# Reading a minibinder's interface with a thioesterase

The target is a thioesterase from Mycoplasmatota, possibly a single domain of the protein.

Target sequence: MKYEILLKDYPLITYDKIRYQDTDRQGHVNNANFPAFIETGRVELLYNPDKPLHHEDCHFVLAHISYDLLNEINYPGKVDIGARITKIGNSSIAFEHALFQNDVLVCKGTSVVVHVSKLTKKSVSLSEETKLYLSHFL

Starting minibinder, 75 residues: QKPFADMTPEERREALRRAIEKFREYFDDDVDFPLEPNVERAEVFTLDDGTYVTQFYYYDGDTLTGVFILFLFLQ

Predicted complex (target, then binder):
């Protein structure tokens, strides 16, 4: 049985508007811009002003990102962005990402962020309350 | 240490393993990364803030099909 990846199956869904500056001369989105679309999928969870997940004086730093370029993304339009959490570490969060344009899967990726003190530059454990909340997005 | 492009595949794997070990020690976290041992194209550079970046490219013929990036925040 072949597994199909659908946007609706992701617990975290958002989008980005494609800007003209994101494209190459032929109107296709440059591969260097995919990390920014993937970041949009993370930051709406991590930095929601109504429920920020970082401690005071902490932030999330990107430790890893990978992505597979499955189809081209075209201007104009939008890219729909699905994300789920795949692992909750002591101070780290791993994500899976899927990007769609017009219901066509164009990119799959993964990323890992680490919760870090701006003051000490060292990792800081996520609270147990935060870890429980994050588990709803597995 | 010599440039990543001049390393043998075995030297590259060892350098990546050491970088991941330093990452885990620095962050005191059992984070897991997908290891990608079979890459023939990689770039290694340091950002202005001292972050060490390893970037791997995957191709099917002349077509870029994937990118893998590891950021080693050392500050």
């Amino acid at each position: 049985m072949k597994y199909e990846i659908l946007l609706k199956d992701y617990p975290l869904i958002t989008y980005d508007k494609i800007r003209y500056q994101d494209t190459d001369r032929q109107g296709h989105v440059n591969n260097a811009n995919f990390p920014a679309f993937i970041e949009t999928g993370r930051v709406e969870l991590l930095y929601n002003p109504d429920k920020p997940l970082h401690h005071e004086d902490c932030h999330f730093v990107l430790a890893h990102i990978s992505y597979d370029l499955l189809n081209e993304i075209n201007y104009p339009g939008k890219v729909d962005i699905g994300a789920r959490i795949t692992k909750i570490g002591n101070s780290s969060i791993a994500f899976e990402h899927a990007l769609f344009q017009n219901d066509v899967l164009v990119c799959k990726g993964t990323s890992v962020v680490v919760h870090v003190s701006k003051l000490t530059k060292k990792s800081v454990s996520l609270s147990e309350e935060t870890k429980l909340y994050l588990s709803h997005f597995l | 240490q010599k440039p990543f492009a001049d390393m043998t595949p075995e030297e590259r794997r060892e350098a990546l393993r050491r970088a991941i070990e330093k990452f885990r020690e620095y962050f005191d976290d059992d984070v897991d990364f997908p290891l990608e041992p079979n890459v023939e194209r990689a770039e290694v550079f340091t950002l202005d803030d001292g972050t060490y970046v390893t970037q791997f490219y995957y191709y099917d013929g002349d077509t870029l099909t994937g990118v893998f990036i590891l950021f080693l925040f050392l500050q």

The site includes the target's strand from Val61 to Leu69, strands bearing Lys87, Ser92, Val112, Val114 and Val116, loops around Asn90 and Lys121, and helical Asn31. All structures are computed, and the binding outcomes are derived from them rather than measured.

Each candidate is made from the running best and compared with it. Residues belong to the binder unless assigned to the target.

## The third strand and the nearby loop

Loop residue Phe33 rests on target His64. In the third strand, Leu64 touches target Asn31 and Leu69, while Phe71 lies against target Leu62 and Ala63. What do F33V, L64F and F71R do?

Prediction: Affinity is predicted to be lower, with no reliable binding arrangement. Putting arginine's charge beside nonpolar residues may contribute.

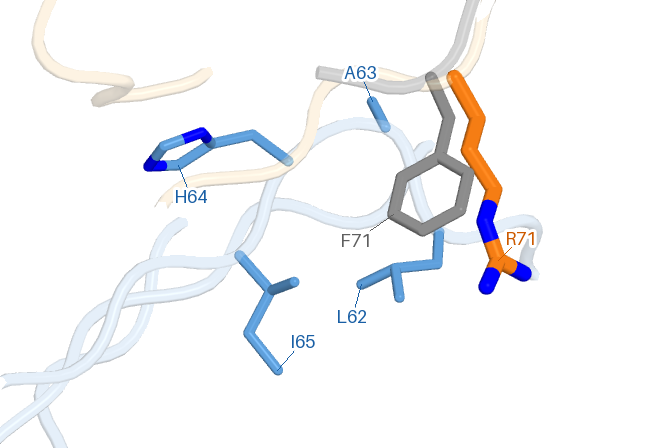
F71R overlaid on the earlier pose near target Leu62 and Ala63, with the old side chain gray, the new one orange and target residues blue. Only one of the repeated predictions is pictured each time, with dashes for its possible hydrogen bonds; the discussion ignores those that don't recur across predictions.

Loop residue Asp32 grazes target Lys87 and Val112, Leu64 meets target Asn31 and Leu69, and Ile69 pairs with target Ile65. How do D32L, L64Y and I69V fare?

Prediction: The modelled interaction gets weaker, and the binder's placement is uncertain. Tyrosine may be too bulky, or valine too short.

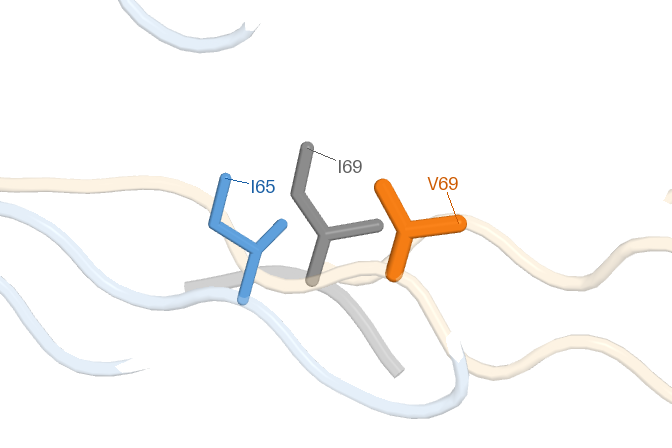
I69V beside target Ile65.

Val67 pairs with target Tyr67 through the backbone and leans against it, while Phe68 touches target His64 and Ser66. What follows from V67R and F68V?

Prediction: The predicted effect is negative, and no dependable pose emerges. Flexible, charged arginine may be a poor substitute for strand-favoring valine.

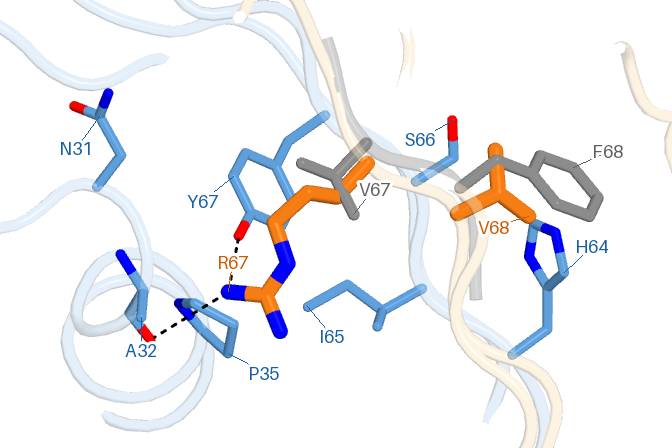
V67R and F68V near target His64, Ser66 and Tyr67.

Phe33 lies on target His64, and strand residue Gly66 only brushes target Tyr67, Asp68 and Leu69. What comes of F33I with G66K?

Prediction: Predicted affinity is higher, and this becomes the running best. Lys66 settles against target Asp68, while Ile33 has no steady contact. Hydrogen bonds from Asp29 to the target's Ser91 backbone and from Ile69's backbone to target His64 disappear. Lysine may complement the acidic neighbor or steady the strand better than glycine, though either replacement could be responsible.

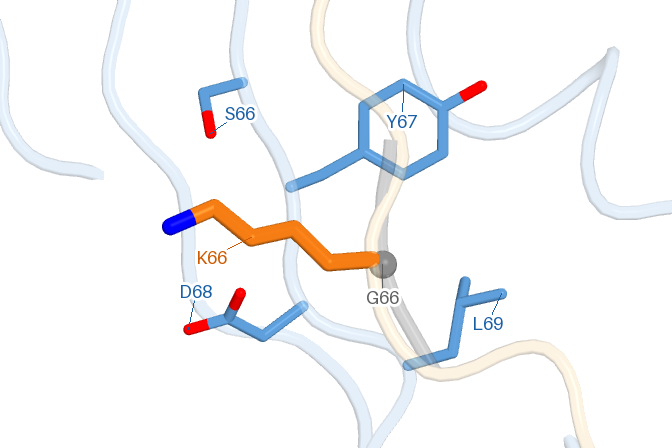
G66K near target Tyr67, Asp68 and Leu69.

Lys66 now touches target Asp68, and Leu64 still meets target Asn31 and Leu69. What happens with L64G and K66H?

Prediction: The modelled interaction gets much weaker, leaving no trustworthy pose. Glycine removes a nonpolar side chain and histidine is mostly uncharged, so both contacts could suffer.

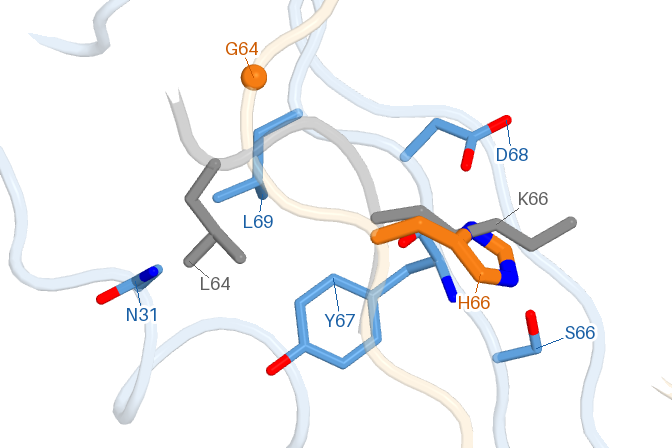
L64G and K66H near target Asn31, Asp68 and Leu69.

Phe23, in the first helix, contacts target Ala63 and His64, while Lys66 contacts target Asp68. What is the effect of F23K and K66M?

Prediction: The pair is predicted to be very damaging, and the complex is poorly defined. It adds charge at a packing position and removes it beside an acid, either of which might matter.

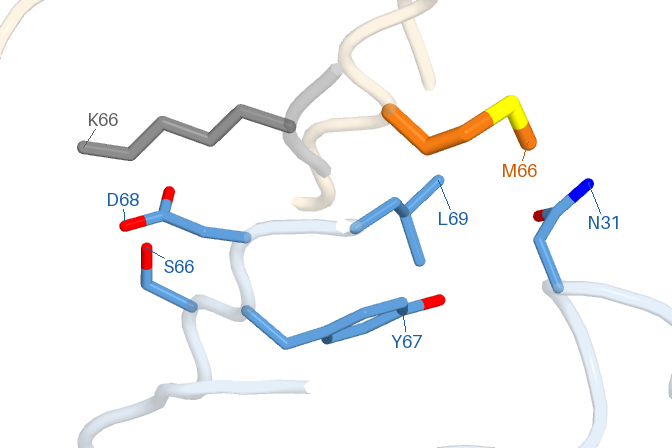
K66M overlaid on the earlier pose near target Asp68.

Leu64 sits against target Asn31 and Leu69, Phe68 spans target His64 to Ser66, and Leu70 touches target His64. How do L64W, F68W and L70F compare?

Prediction: Predicted affinity is far lower, with no credible placement. Enlarging all these side chains together may crowd the paired strands.

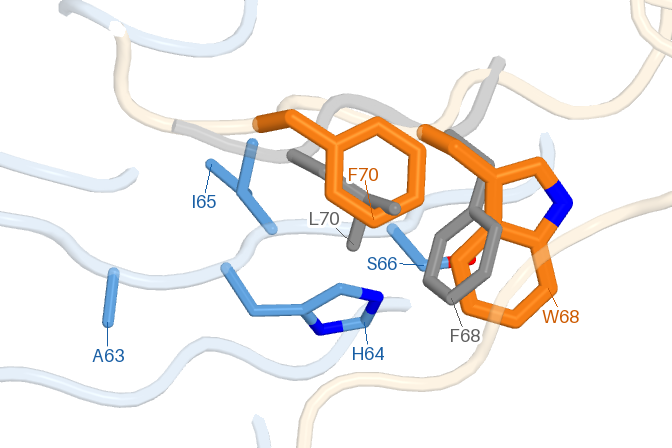
F68W and L70F near target His64, Ile65 and Ser66.

Beside Leu64's contact with target Asn31 and Leu69, Thr65 and Val67 form backbone hydrogen bonds with target Leu69 and Tyr67, respectively. What do L64F, T65N and V67W bring?

Prediction: The predicted effect is strongly negative, and the binding geometry is unresolved. Losing beta-branched threonine and valine could loosen the strand, while the new rings may fit poorly.

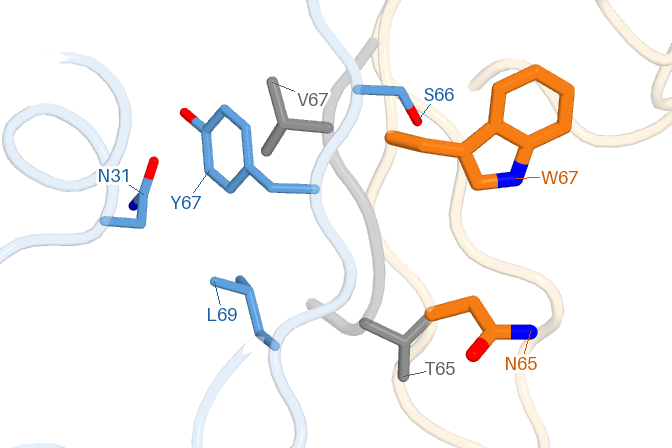
T65N and V67W overlaid on the earlier pose near target Tyr67 and Leu69.

Thr65 pairs with target Leu69, and Phe71 pairs with target Ala63 while touching it and target Leu62. What about T65I and F71L?

Prediction: The pair is predicted to be tolerated, with little change, and is not kept. Both positions retain their contacts, plausibly because isoleucine remains beta-branched and leucine remains nonpolar. Ile33 and Ile69 gain contact with target His64, while Phe23 leaves target Ala63 and Lys66 leaves target Asp68.

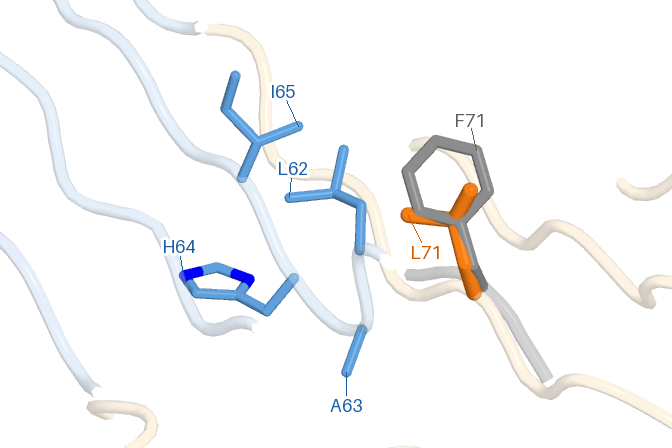
F71L beside target Leu62 and Ala63.

## The first helix and neighboring contacts

Phe23 rests on target Ala63 and His64, and Phe68 covers target His64 to Ser66. What results from F23L and F68S?

Prediction: The modelled interaction gets stronger, giving a new running best. Leu23 still touches target Ala63, and Ser68 hydrogen-bonds to target His64. Phe27 leaves target Ala63 for target Val116 and Ser123, its backbone bonding to the latter. Smaller side chains may let the helix reseat while giving the histidine a polar partner.

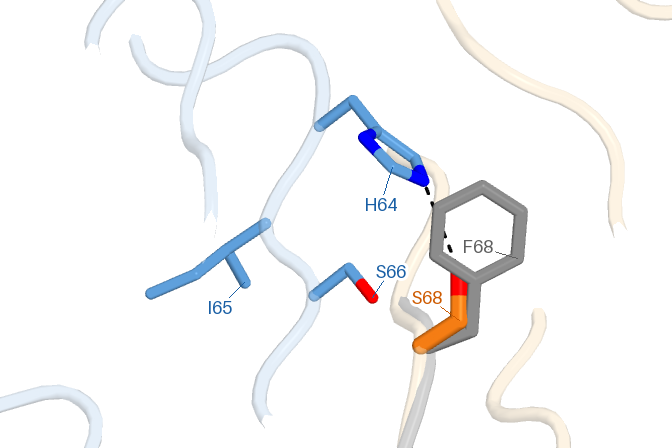
F68S near target His64, Ile65 and Ser66.

Leu23 touches target Ala63, and Phe27 nestles against target Val61, Val114, Val116 and Ser123. How do L23I and F27R perform?

Prediction: Predicted affinity is lower. Ile23 has no lasting contact, and Arg27 only skims the surface, probably because its charge suits the valine patch poorly. Phe73 reaches target Lys121, but Asp29 loses hydrogen bonds to target Asn90 and Ser91.

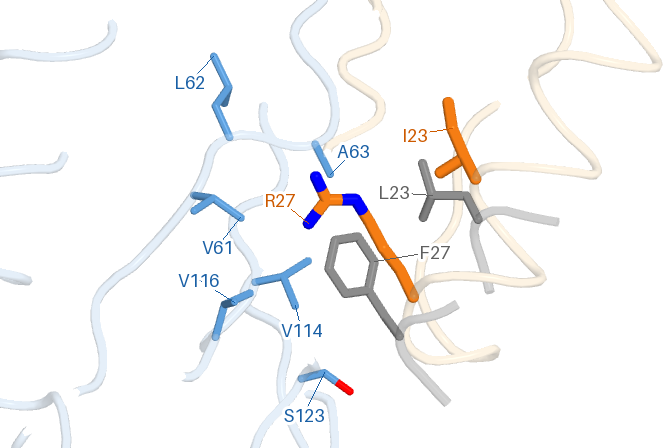
L23I and F27R near target Ala63, Val114 and Val116.

Loop residue Val31 touches target Val112, Leu70 touches target His64, and Ala42 in the first strand has no regular contact. What do V31L, A42G and L70F produce?

Prediction: The set is predicted to be advantageous and becomes the running best. Leu31 reaches target Val114, Ile33 takes up target Val112, and Phe70 stays on target His64. Fuller nonpolar coverage may explain this, though no replacement is isolated and Gly42 makes no steady contact.

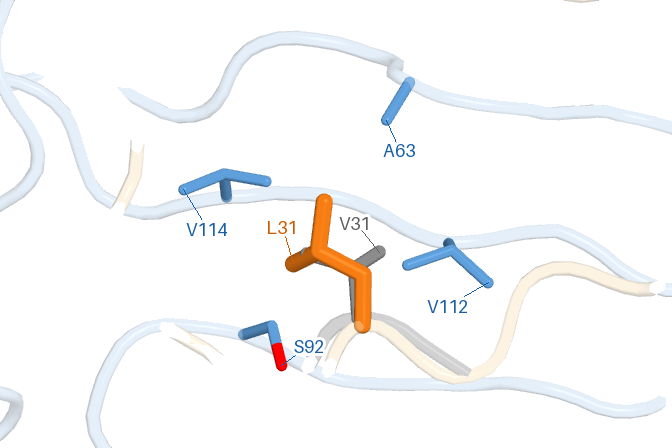
V31L near target Val112 and Val114.

## The Asp29 loop and its surroundings

Asp29 hydrogen-bonds to the target's backbone from Asn90 to Ser92 and to both serine side chains. Asn38 in a loop and Thr46 in the first strand lack steady contacts. What follows from D29E, N38P and T46V?

Prediction: The predicted effect is negative. Glu29 keeps most bonds but loses the one to target Ser92's backbone, and Asp30 loses its salt bridge and backbone bond to target Lys87. The longer acid may displace the loop; Pro38 and Val46 show no contacts that explain the result.

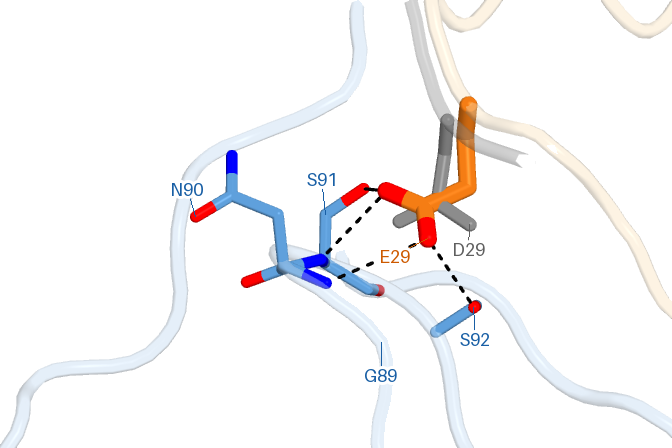
D29E beside target Asn90, Ser91 and Ser92.

Loop residue Glu36 grazes target His64, Leu64 meets target Asn31 and Leu69, and Thr65 pairs with target Leu69. What happens with E36S, L64M and T65N?

Prediction: The modelled interaction gets far weaker. Ser36 has no steady contact, and Met64 and Asn65 merely brush target Leu69. The end of the strand seems to come unpaired, perhaps because asparagine favors strands less than threonine does.

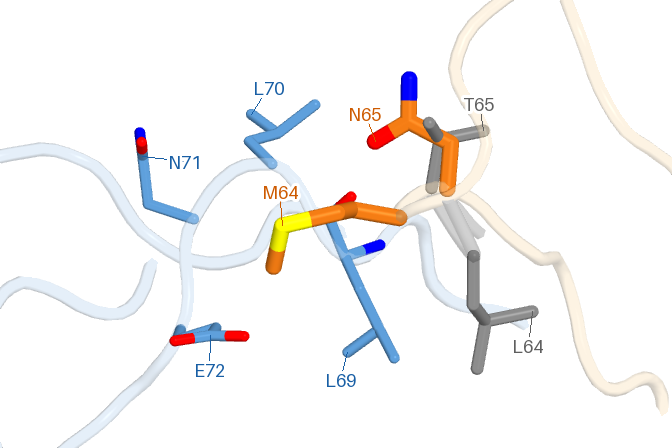
L64M and T65N near target Leu69, with the old binder overlaid on the new pose.

Asp29 bonds to target Asn90, Ser91 and Ser92, while loop residue Leu35 has no regular target partner. How does D29E fare with L35V?

Prediction: Predicted affinity is lower. Glu29 again misses target Ser92's backbone, and Asp30 again loses its salt bridge to target Lys87. Leu31 leaves target Val114, and Val35 gains no contact. The repetition with different accompanying replacements suggests that glutamate is too long here.

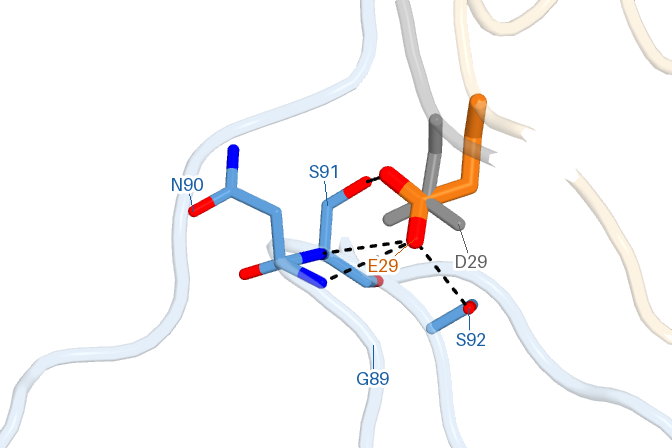
D29E with target residues Gly89 to Ser92.

Leu23 now only grazes target Ala63, Asp30 forms a salt bridge and backbone bond with target Lys87, and Ile33 touches target His64 and Val112. What comes of L23Y, D30W and I33L?

Prediction: The combination is predicted to be very damaging. Tyr23 and Trp30 find no steady partners, and Leu33 retains only target His64. Tyr26 loses its bond to target Lys121, and Phe27 loses its packing on target Val116 and bond to target Ser123. Lost charge pairing and added bulk may unsettle loop and helix together.

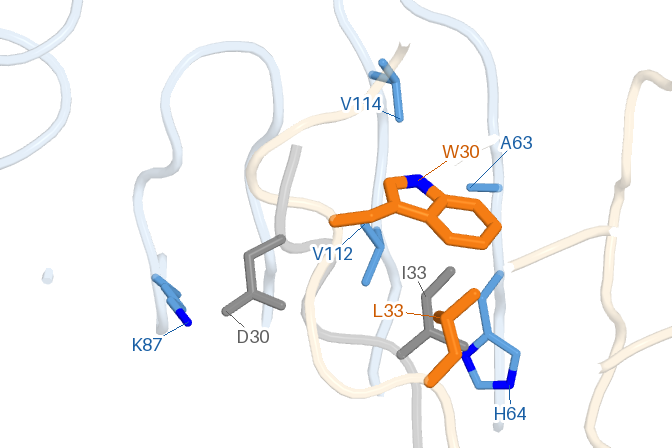
D30W and I33L near target His64, Lys87 and Val112.

Helix residue Tyr26 bonds to target Lys121's backbone and lies against target Lys121 and Lys122, while Ser68 bonds to target His64. What do Y26A and S68F do?

Prediction: The modelled interaction gets weaker. Ala26 makes no steady contact, and Phe68 trades serine's hydrogen bond for packing, although Ile69's backbone gains a bond to target His64. Losing either hydroxyl group, or the tyrosine ring, could account for this.

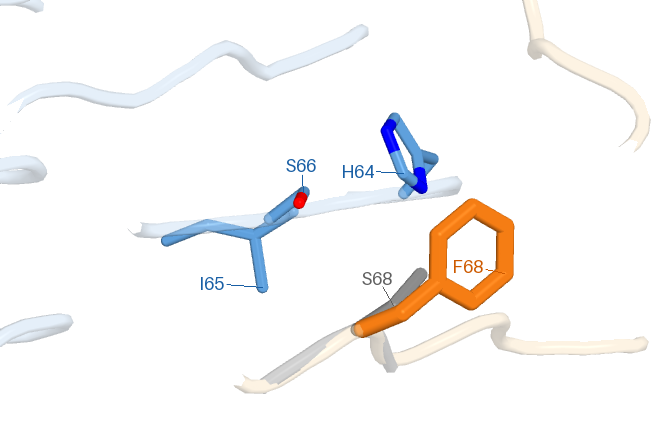
S68F near target His64, Ile65 and Ser66.

## The whole interface

The best design overall carries F23L, V31L, F33I, A42G, G66K, F68S and L70F. Its predicted affinity is far higher than the starting design's, and its interface is modelled with confidence.

Final sequence: QKPFADMTPEERREALRRAIEKLREYFDDDLDIPLEPNVERGEVFTLDDGTYVTQFYYYDGDTLTKVSIFFLFLQ

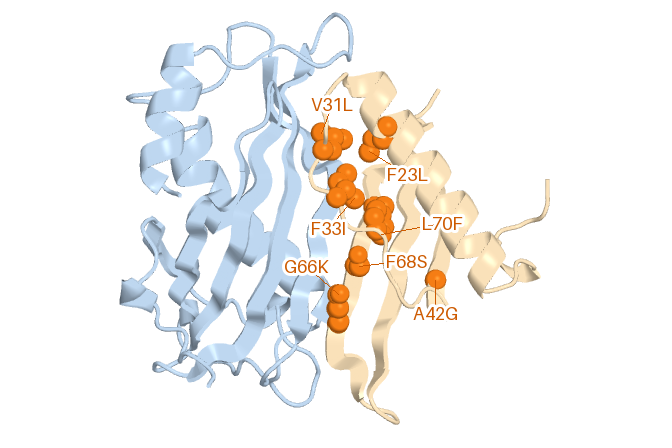
The final complex, with the target pale blue, the binder pale orange and side chains that differ from the start as orange spheres.

Because replacements come in groups, individual preferences are inferences. The predictions favor a binder strand whose positions 65, 67, 69 and 71 pair with target Leu69, Tyr67, Ile65 and Ala63, using beta-branched residues at the first three and phenylalanine or leucine at 71. They favor leucine at 64, lysine at 66, and Ser68 and Phe70 beside target His64.

In the helix and loop, they favor Phe27, Leu31 and Ile33 over the target's valines, with Tyr26 reaching the target's Lys121 backbone. Short, acidic Asp29 suits the target's Asn90 to Ser92 segment, and Asp30 complements target Lys87. The predictions argue against replacing Leu64, adding charge at 23, 27, 67 or 71, placing asparagine at 65, lengthening Asp29, or giving up Asp30's charge.